# Fitting a nanobody to protein disulfide-isomerase A4

The target is a thioredoxin domain of rat protein disulfide-isomerase A4, an enzyme that helps proteins fold in the endoplasmic reticulum.

Target sequence: FKKGKLKPVIKSQPVPKNNKGPVRVVVGKTFDAIVMDPKKDVLIEFYAPWCGHCKQLEPVYTSLGKKYKGQKDLVIAKMDATANDITNDRYKVEGFPTIYFAPSGDKKNPIKFEGGNRDLEHLSKFIDEHAT

The site combines helical residues (Lys67, Tyr68, Ser124, Asp128 and Glu129) with the loop from Gly70 to Asp73 and the end of the chain, Ala131 and Thr132.

The binder is a nanobody of 124 residues, starting from this sequence: QVQLQESGGGLVQPGGSLRLSCAASGFFFDRRIMSWVRQAPEKGLEWVSTINPDGGTTYYKDSVKGRFTVSRDNAKNTLYLQMNSLKPEDAAQYYCARLRRKRSIESVRYIALRGQGTQVTVSS

Predicted starting complex, target first:
């Protein structure tokens, strides 16, 4: 453990070299830079690669990313929570998938998606309801 | 980049008219509640008018009701404020603002984004 207020070493995948797709890939090292960016709304999915519901969500989430490409202050993001530590305790990931909205200018108050239906329409309404 | 660009301000005499415009880019303008707010020198930011995404419902501060008309052209991504019967107390920097989508027009959170503003001066 490092002295003082230095962060402990965290588990993280390598930063991806190509991250230009409709869904932004977040890793442990980039969580703060991407999700905590005060100028952007961020929708983040925490997933596990082995999770059946996560696999079913993947094409829907990709379509969501494509749909919101024109909203330049919104990032549609995902993070493998089995391979990356989540050190921000405002994000409670107890099952998969878990989806949060991190509002621009209000990163201390992320909003969990609690809907039972994770289709394009319901996720779009959630984004639109909370968009800053 | 997400931008709001106000224009159309100027100097008018009391009783005069101005039309303000706000060009929006970088987001889905037609999905957003938009407002006009203003700030006079050494005063706080003051709400003026709000318009729903489809343009069908408008709201006004009592002191401008009947004199100001907010409108929008969603095909042009442009918000307007027609200001008639201008009074000296209307002089201010006027800002176009995008509100949070969350349902509360009655919320204190009126601005997620605003432009640089356009100056309205009313003098004899």
């Amino acid at each position: 453990f490092k002295k003082g207020k230095l962060k402990p070493v965290i588990k993280s995948q390598p930063v991806p070299k190509n991250n230009k797709g409709p869904v932004r890939v977040v890793v442990g090292k980039t969580f703060d830079a991407i999700v905590m960016d005060p100028k952007k709304d961020v929708l983040i999915e925490f997933y596990a690669p082995w999770c059946g519901h996560c696999k079913q969500l993947e094409p829907v989430y990709t379509s969501l990313g494509k749909k919101y490409k024109g909203q330049k202050d919104l990032v549609i993001a995902k993070m493998d929570a089995t391979a990356n530590d989540i050190t921000n305790d405002r994000y409670k990931v107890e099952g998969f998938p878990t989806i949060y909205f991190a509002p621009s200018g209000d990163k201390k108050n992320p909003i969990k998606f609690e809907g039972g239906n994770r289709d394009l329409e319901h996720l779009s309404k959630f984004i639109d309801e909370h968009a800053t | 980049q997400v931008q709001l660009q106000e224009s159309g301000g100027g100097l008018v005499q009391p009783g005069g008219s101005l039309r303000l415009s706000c060009a929006a880019s970088g987001f889905f303008f037609d999905r957003r509640i938009m407002s006009w707010v203003r700030q006079a020198p050494e005063k706080g930011l003051e709400w003026v008018s709000t318009i729903n995404p489809d343009g069908g419902t408008t709201y006004y501060k009592d002191s401008v009701k009947g004199r100001f008309t907010v409108s929008r052209d969603n095909a042009k991504n442009t918000l307007y404020l027609q200001m008639n019967s201008l009074k000296p107390e209307d002089a201010a920097q006027y800002y176009c603002a995008r509100l949070r989508r969350k349902r509360s027009i009655e919320s204190v959170r009126y601005i997620a984004l605003r432009g640089q503003g356009t100056q309205v001066t009313v003098s004899s």

Numbering runs sequentially along each chain and follows no antibody scheme. Every replacement is made in the nanobody, on the best version so far, which I call the working design. All structures and outcomes here are computed rather than measured, and real binding may differ.

## 1. Arg31→Tyr + Lys102→Ser

This variant is predicted to be a worse binder than the starting design. It removes a positive charge from each of two binding loops, CDR1 and CDR3. Neither version can be placed reliably on the target, so there are no contacts to explain the loss.

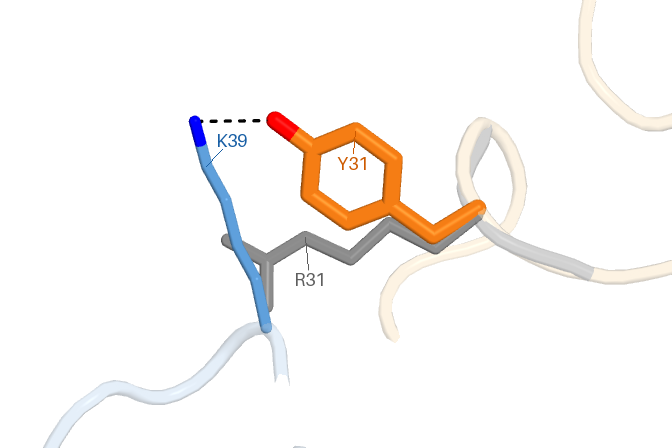
Arg31→Tyr near target Lys39, with the old binder laid onto the new pose, the old side chain in gray, the new one in orange and the target in blue. The close-ups each come from a single predicted structure, whose polar contacts are dashed; a bond that most other predictions lack is treated as absent in the text.

## 2. Arg101→Gly

In a word, the prediction for Arg101→Gly is neutral. Glycine strips a long, charged side chain from CDR3 and frees the backbone, but the pose stays uncertain. The replacement is not kept.

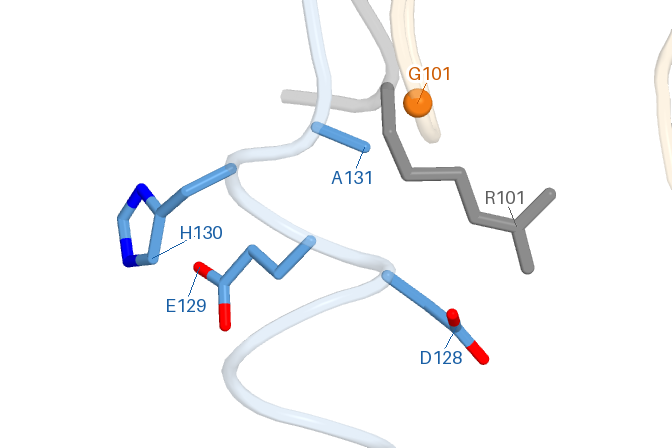
Arg101→Gly with target Asp128, Glu129, His130 and Ala131.

## 3. Phe28→Ile + Pro53→Lys

The computed outcome of this pair is a loss of binding. CDR1 trades an aromatic ring for a branched side chain, and CDR2 a rigid proline for a flexible cation. With no dependable pose, I cannot blame either one.

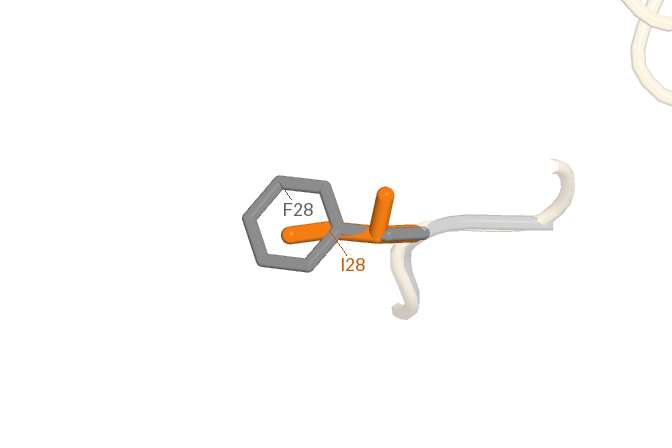
Phe28→Ile, with the old binder laid onto the new pose and no target residue near enough to draw.

## 4. Phe27→Asn + Arg98→Leu + Arg101→Tyr

The expectation is that these replacements weaken binding. CDR1 becomes more polar while CDR3 gives up two charges, and the nanobody still has no settled position on the target.

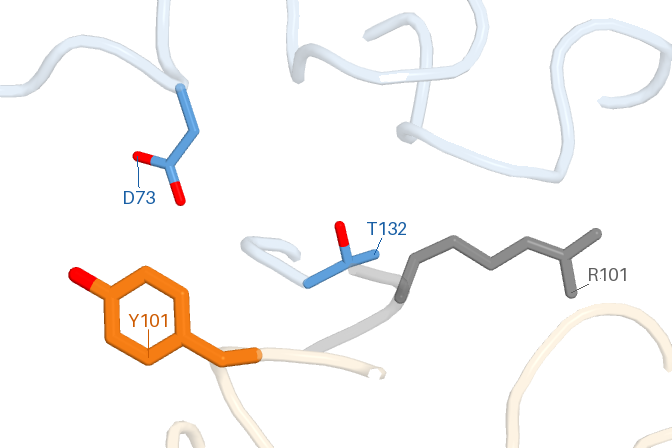
Arg101→Tyr with target Asp73 and Thr132, the old binder overlaid on the new pose.

## 5. Arg31→Phe + Arg98→Thr + Arg101→Met

This variant shows poorer predicted binding. Three arginines become neutral residues, two of them hydrophobic, but the greasier loops do not yield a well-defined interface.

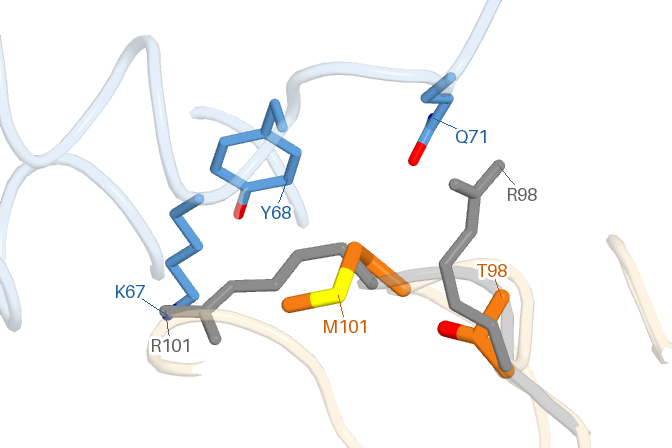
Arg101→Met and Arg98→Thr with target Lys67, Tyr68 and Gln71, the old binder overlaid on the new pose.

## 6. Arg100→Ser

The Arg100→Ser variant is modelled as about as good a binder as the working design, and is not carried forward. Since both poses are uncertain, this says little about what the arginine could do in a formed interface.

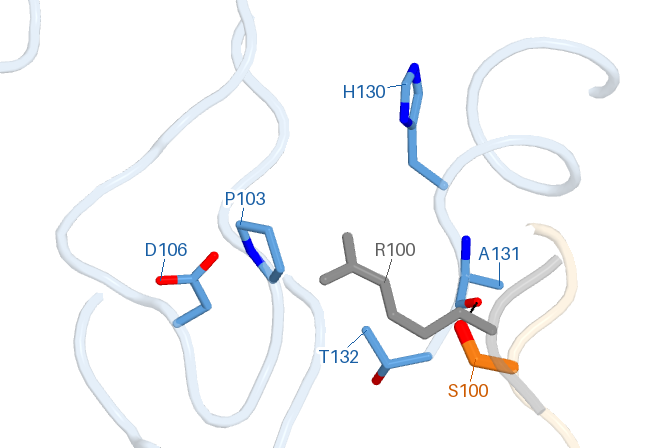
Arg100→Ser with target Pro103, Asp106, His130, Ala131 and Thr132.

## 7. Phe28→Tyr + Lys102→Arg + Ile105→Pro

Summed up in a word, the prediction is worse. The first two replacements are conservative, while proline restricts the CDR3 backbone. No trustworthy contacts emerge to tell their effects apart.

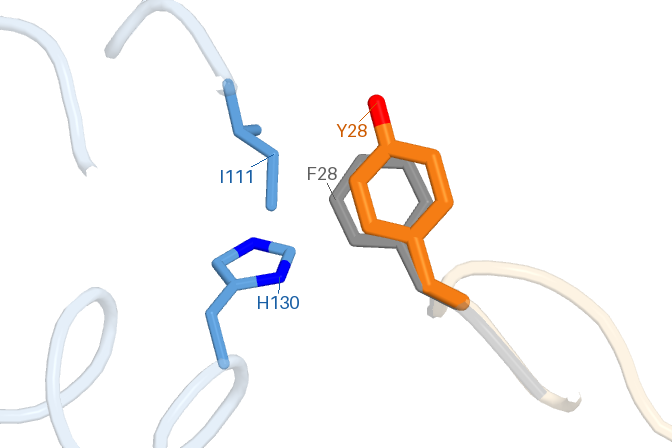
Phe28→Tyr with target Ile111 and His130, the old binder overlaid on the new pose.

## 8. Phe28→Leu + Arg101→Gly + Ala112→Gly

The modelled outcome is a loss of binding. Arg101→Gly was neutral alone, which points to the other replacements or to the combination, although the placement is too doubtful to suggest a mechanism.

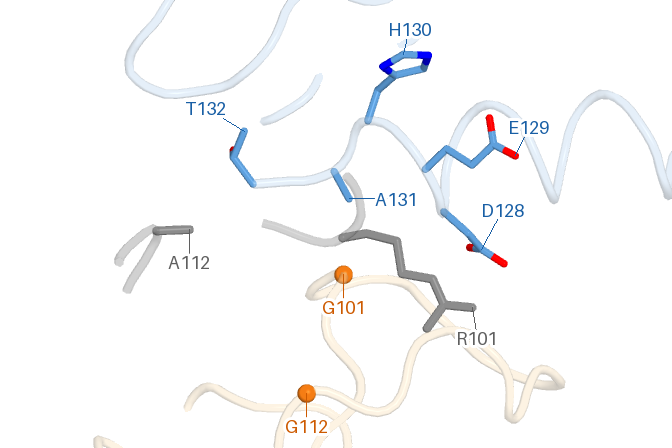
Arg101→Gly and Ala112→Gly with target residues Asp128 through Thr132.

## 9. Phe28→Ser

Phe28→Ser is expected to weaken binding. A large hydrophobic side chain in CDR1 becomes small and polar. The position may prefer some nonpolar bulk, but I infer that without any reliable contacts.

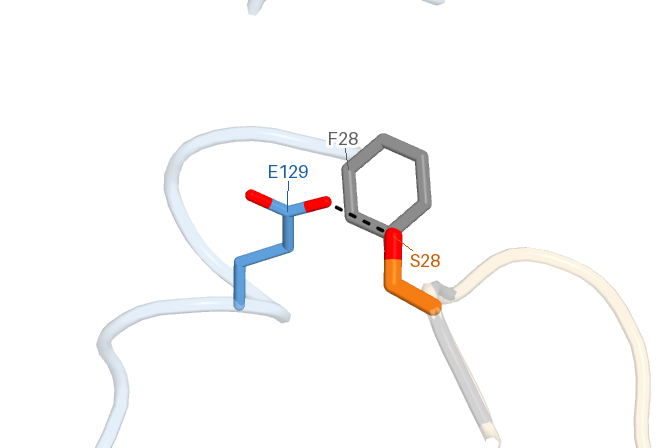
Phe28→Ser with target Glu129, the old binder overlaid on the new pose.

## 10. Arg31→Tyr + Pro53→Lys

This variant shows poorer computed binding. In effect a positive charge moves from CDR1 to CDR2, and the pose remains unresolved. The working design is still the starting sequence.

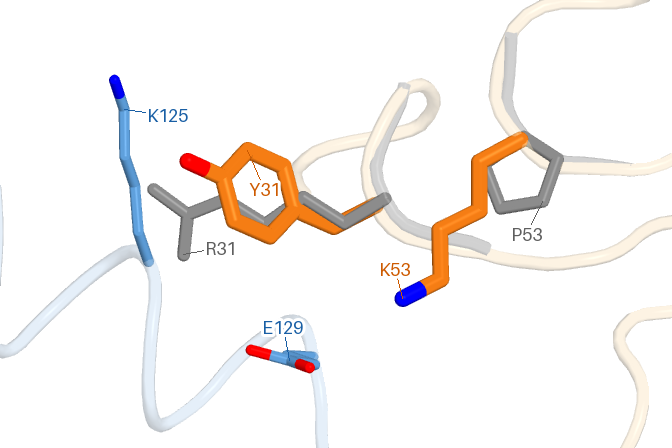
Arg31→Tyr and Pro53→Lys with target Lys125 and Glu129, the old binder overlaid on the new pose.

## 11. Arg32→Gln + Arg100→Val + Arg101→Asp

The result is predicted to be a worse binder than the working design. The loops lose three positive charges and gain a negative one. That might suit the site's acidic residues poorly, but there is no firm pose to check the idea against.

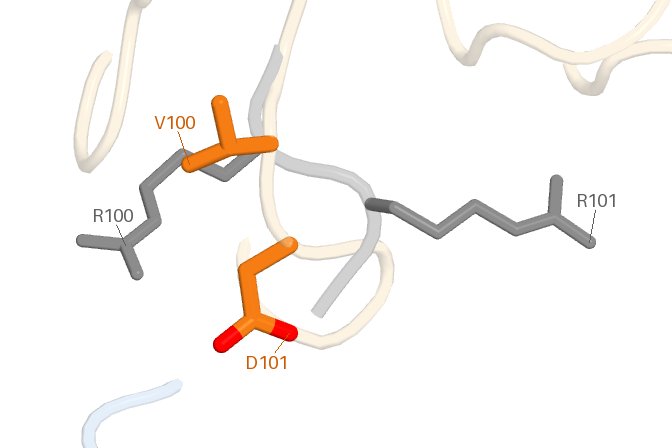
Arg100→Val and Arg101→Asp, with the old binder laid onto the new pose and no target residue within drawing range.

## 12. Phe28→Ile + Arg101→Gly + Ile105→Arg

In a word, the prediction is better, and by a large margin. Where there was no reliable pose, there is now a defined interface. Binder Ile28 rests against target Tyr68 and Gln71, and binder Gly101 forms a backbone-to-backbone hydrogen bond with target Ala131. Binder Arg105 makes no consistent contact.

Plausibly, isoleucine fits against the tyrosine ring while glycine lets CDR3 approach the target's main chain. Yet Gly101 was neutral alone and Ile28 belonged to a losing pair, so the credit goes to the combination. All three enter the working design.

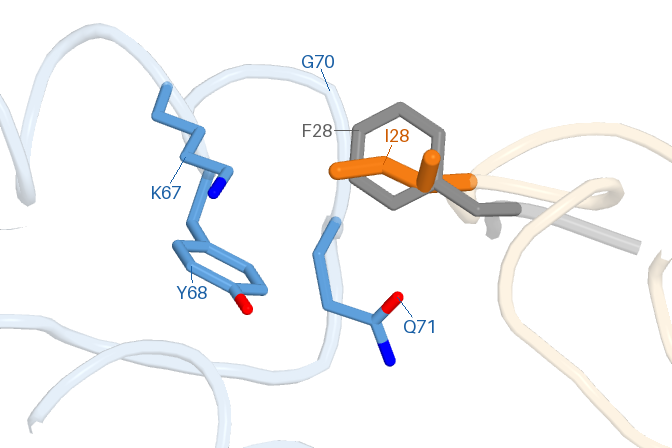
Phe28→Ile with target Lys67, Tyr68, Gly70 and Gln71.

## 13. Phe27→Asn + Arg31→Asp

This pair is expected to weaken binding greatly, and the defined pose is lost. In the working design, binder Phe27 lies against target Gln71 and shares a backbone hydrogen bond with Gly70. Binder Arg31 hydrogen-bonds to target Tyr68 and forms a salt bridge with Asp128, despite the like charge of target Lys67 nearby.

Aspartate might suit that lysine, but it would replace the salt bridge with repulsion, while asparagine offers less packing surface than phenylalanine. Either or both could account for the loss, and neither is kept.

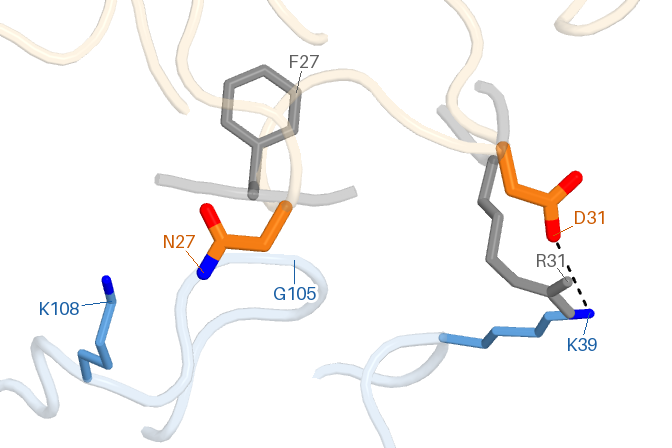
Arg31→Asp and Phe27→Asn with target Lys39, Gly105 and Lys108, the old binder overlaid on the new pose.

## 14. Pro53→Lys + Lys102→Ser

This variant shows far better predicted binding and becomes the working design. Binder Pro53 had no steady contact, whereas Lys53 just reaches target Asp128. Binder Ser102 grazes target Asp128 and Glu129, as the lysine did before it. Elsewhere, binder Ile28 gains packing against target Gly70.

These small changes hardly explain so large a gain. Lys53 may add attraction to the acidic patch and serine may ease crowding there, but the two are not tested separately. Both appeared in losing variants of the starting sequence, so context probably matters.

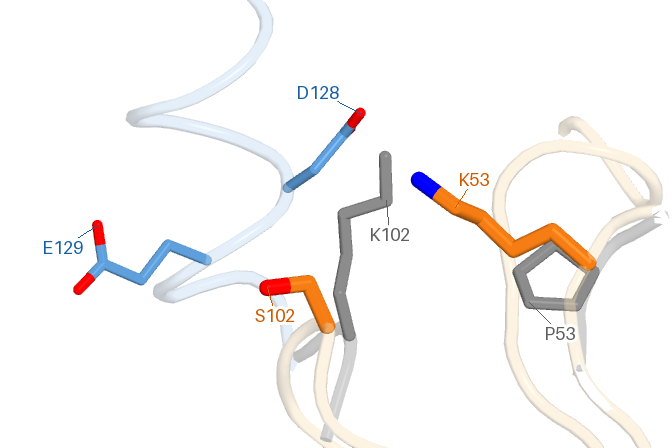
Lys102→Ser and Pro53→Lys with target Asp128 and Glu129.

## 15. Ala112→Gly

The Ala112→Gly variant is predicted to be a better binder than the working design, and it is kept. The alanine in CDR3 packed against target Thr132, which glycine only brushes, and binder Ile28 loses its packing with target Gly70. The thinner contacts do not explain the gain. Perhaps removing the methyl group lets CDR3 settle more comfortably around the end of the target chain.

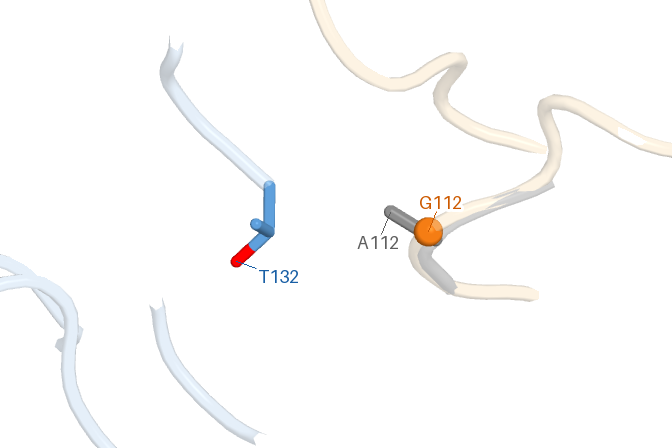
Ala112→Gly with target Thr132.

## What this target wants

The best design carries Phe28→Ile + Pro53→Lys + Arg101→Gly + Lys102→Ser + Ile105→Arg + Ala112→Gly. It is predicted to bind far better than the start, through a confidently modelled interface.

Final sequence: QVQLQESGGGLVQPGGSLRLSCAASGFIFDRRIMSWVRQAPEKGLEWVSTINKDGGTTYYKDSVKGRFTVSRDNAKNTLYLQMNSLKPEDAAQYYCARLRGSRSRESVRYIGLRGQGTQVTVSS

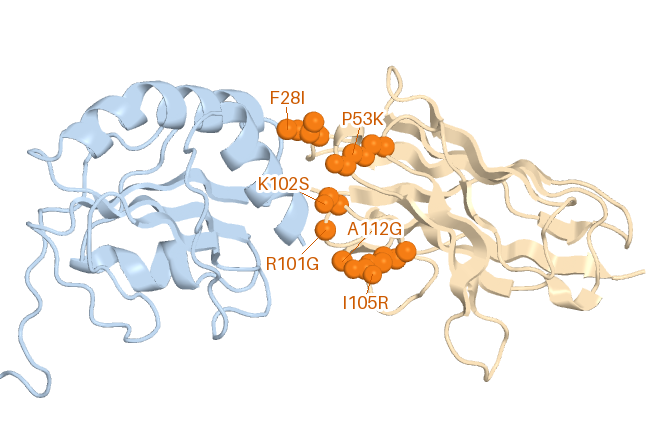
The whole final complex, with the target in pale blue, the binder in pale orange and the side chains that differ from the start as orange spheres.

Along the target's Tyr68 and the adjoining loop, the predictions favor hydrophobic packing supported by main-chain hydrogen bonds. Binder Phe27 and Ile28 lie against target Gln71, with Ile28 also meeting Tyr68, and the binder's framework Val2 rests on target Lys72 and Asp73. The backbones of binder Gly26 and Phe27 pair with those of target Lys72 and Gly70, respectively.

Opposite the acidic residues they favor arginine. Binder Arg31 bridges to target Asp128 and engages Tyr68, while binder Arg98 bridges to target Asp73. Binder Arg32 and Arg98 also hydrogen-bond to the backbone of target Thr132, and binder Arg32 and Arg100 pack against target Ala131 and Thr132, respectively.

Elsewhere in CDR3 they favor small residues: Gly101 bonding to the backbone of target Ala131, Ser102 now packed against target Asp128, and Gly112 beside target Thr132. Of these, only Gly112 shows a benefit as a single replacement. Binder Lys53 and Arg105 arrive in favorable combinations but have no clear role in the final interface.

The changes to avoid, on these predictions, are a small polar residue at binder position 28, a polar residue at 27 together with an acid at 31, and removal of several loop arginines at once.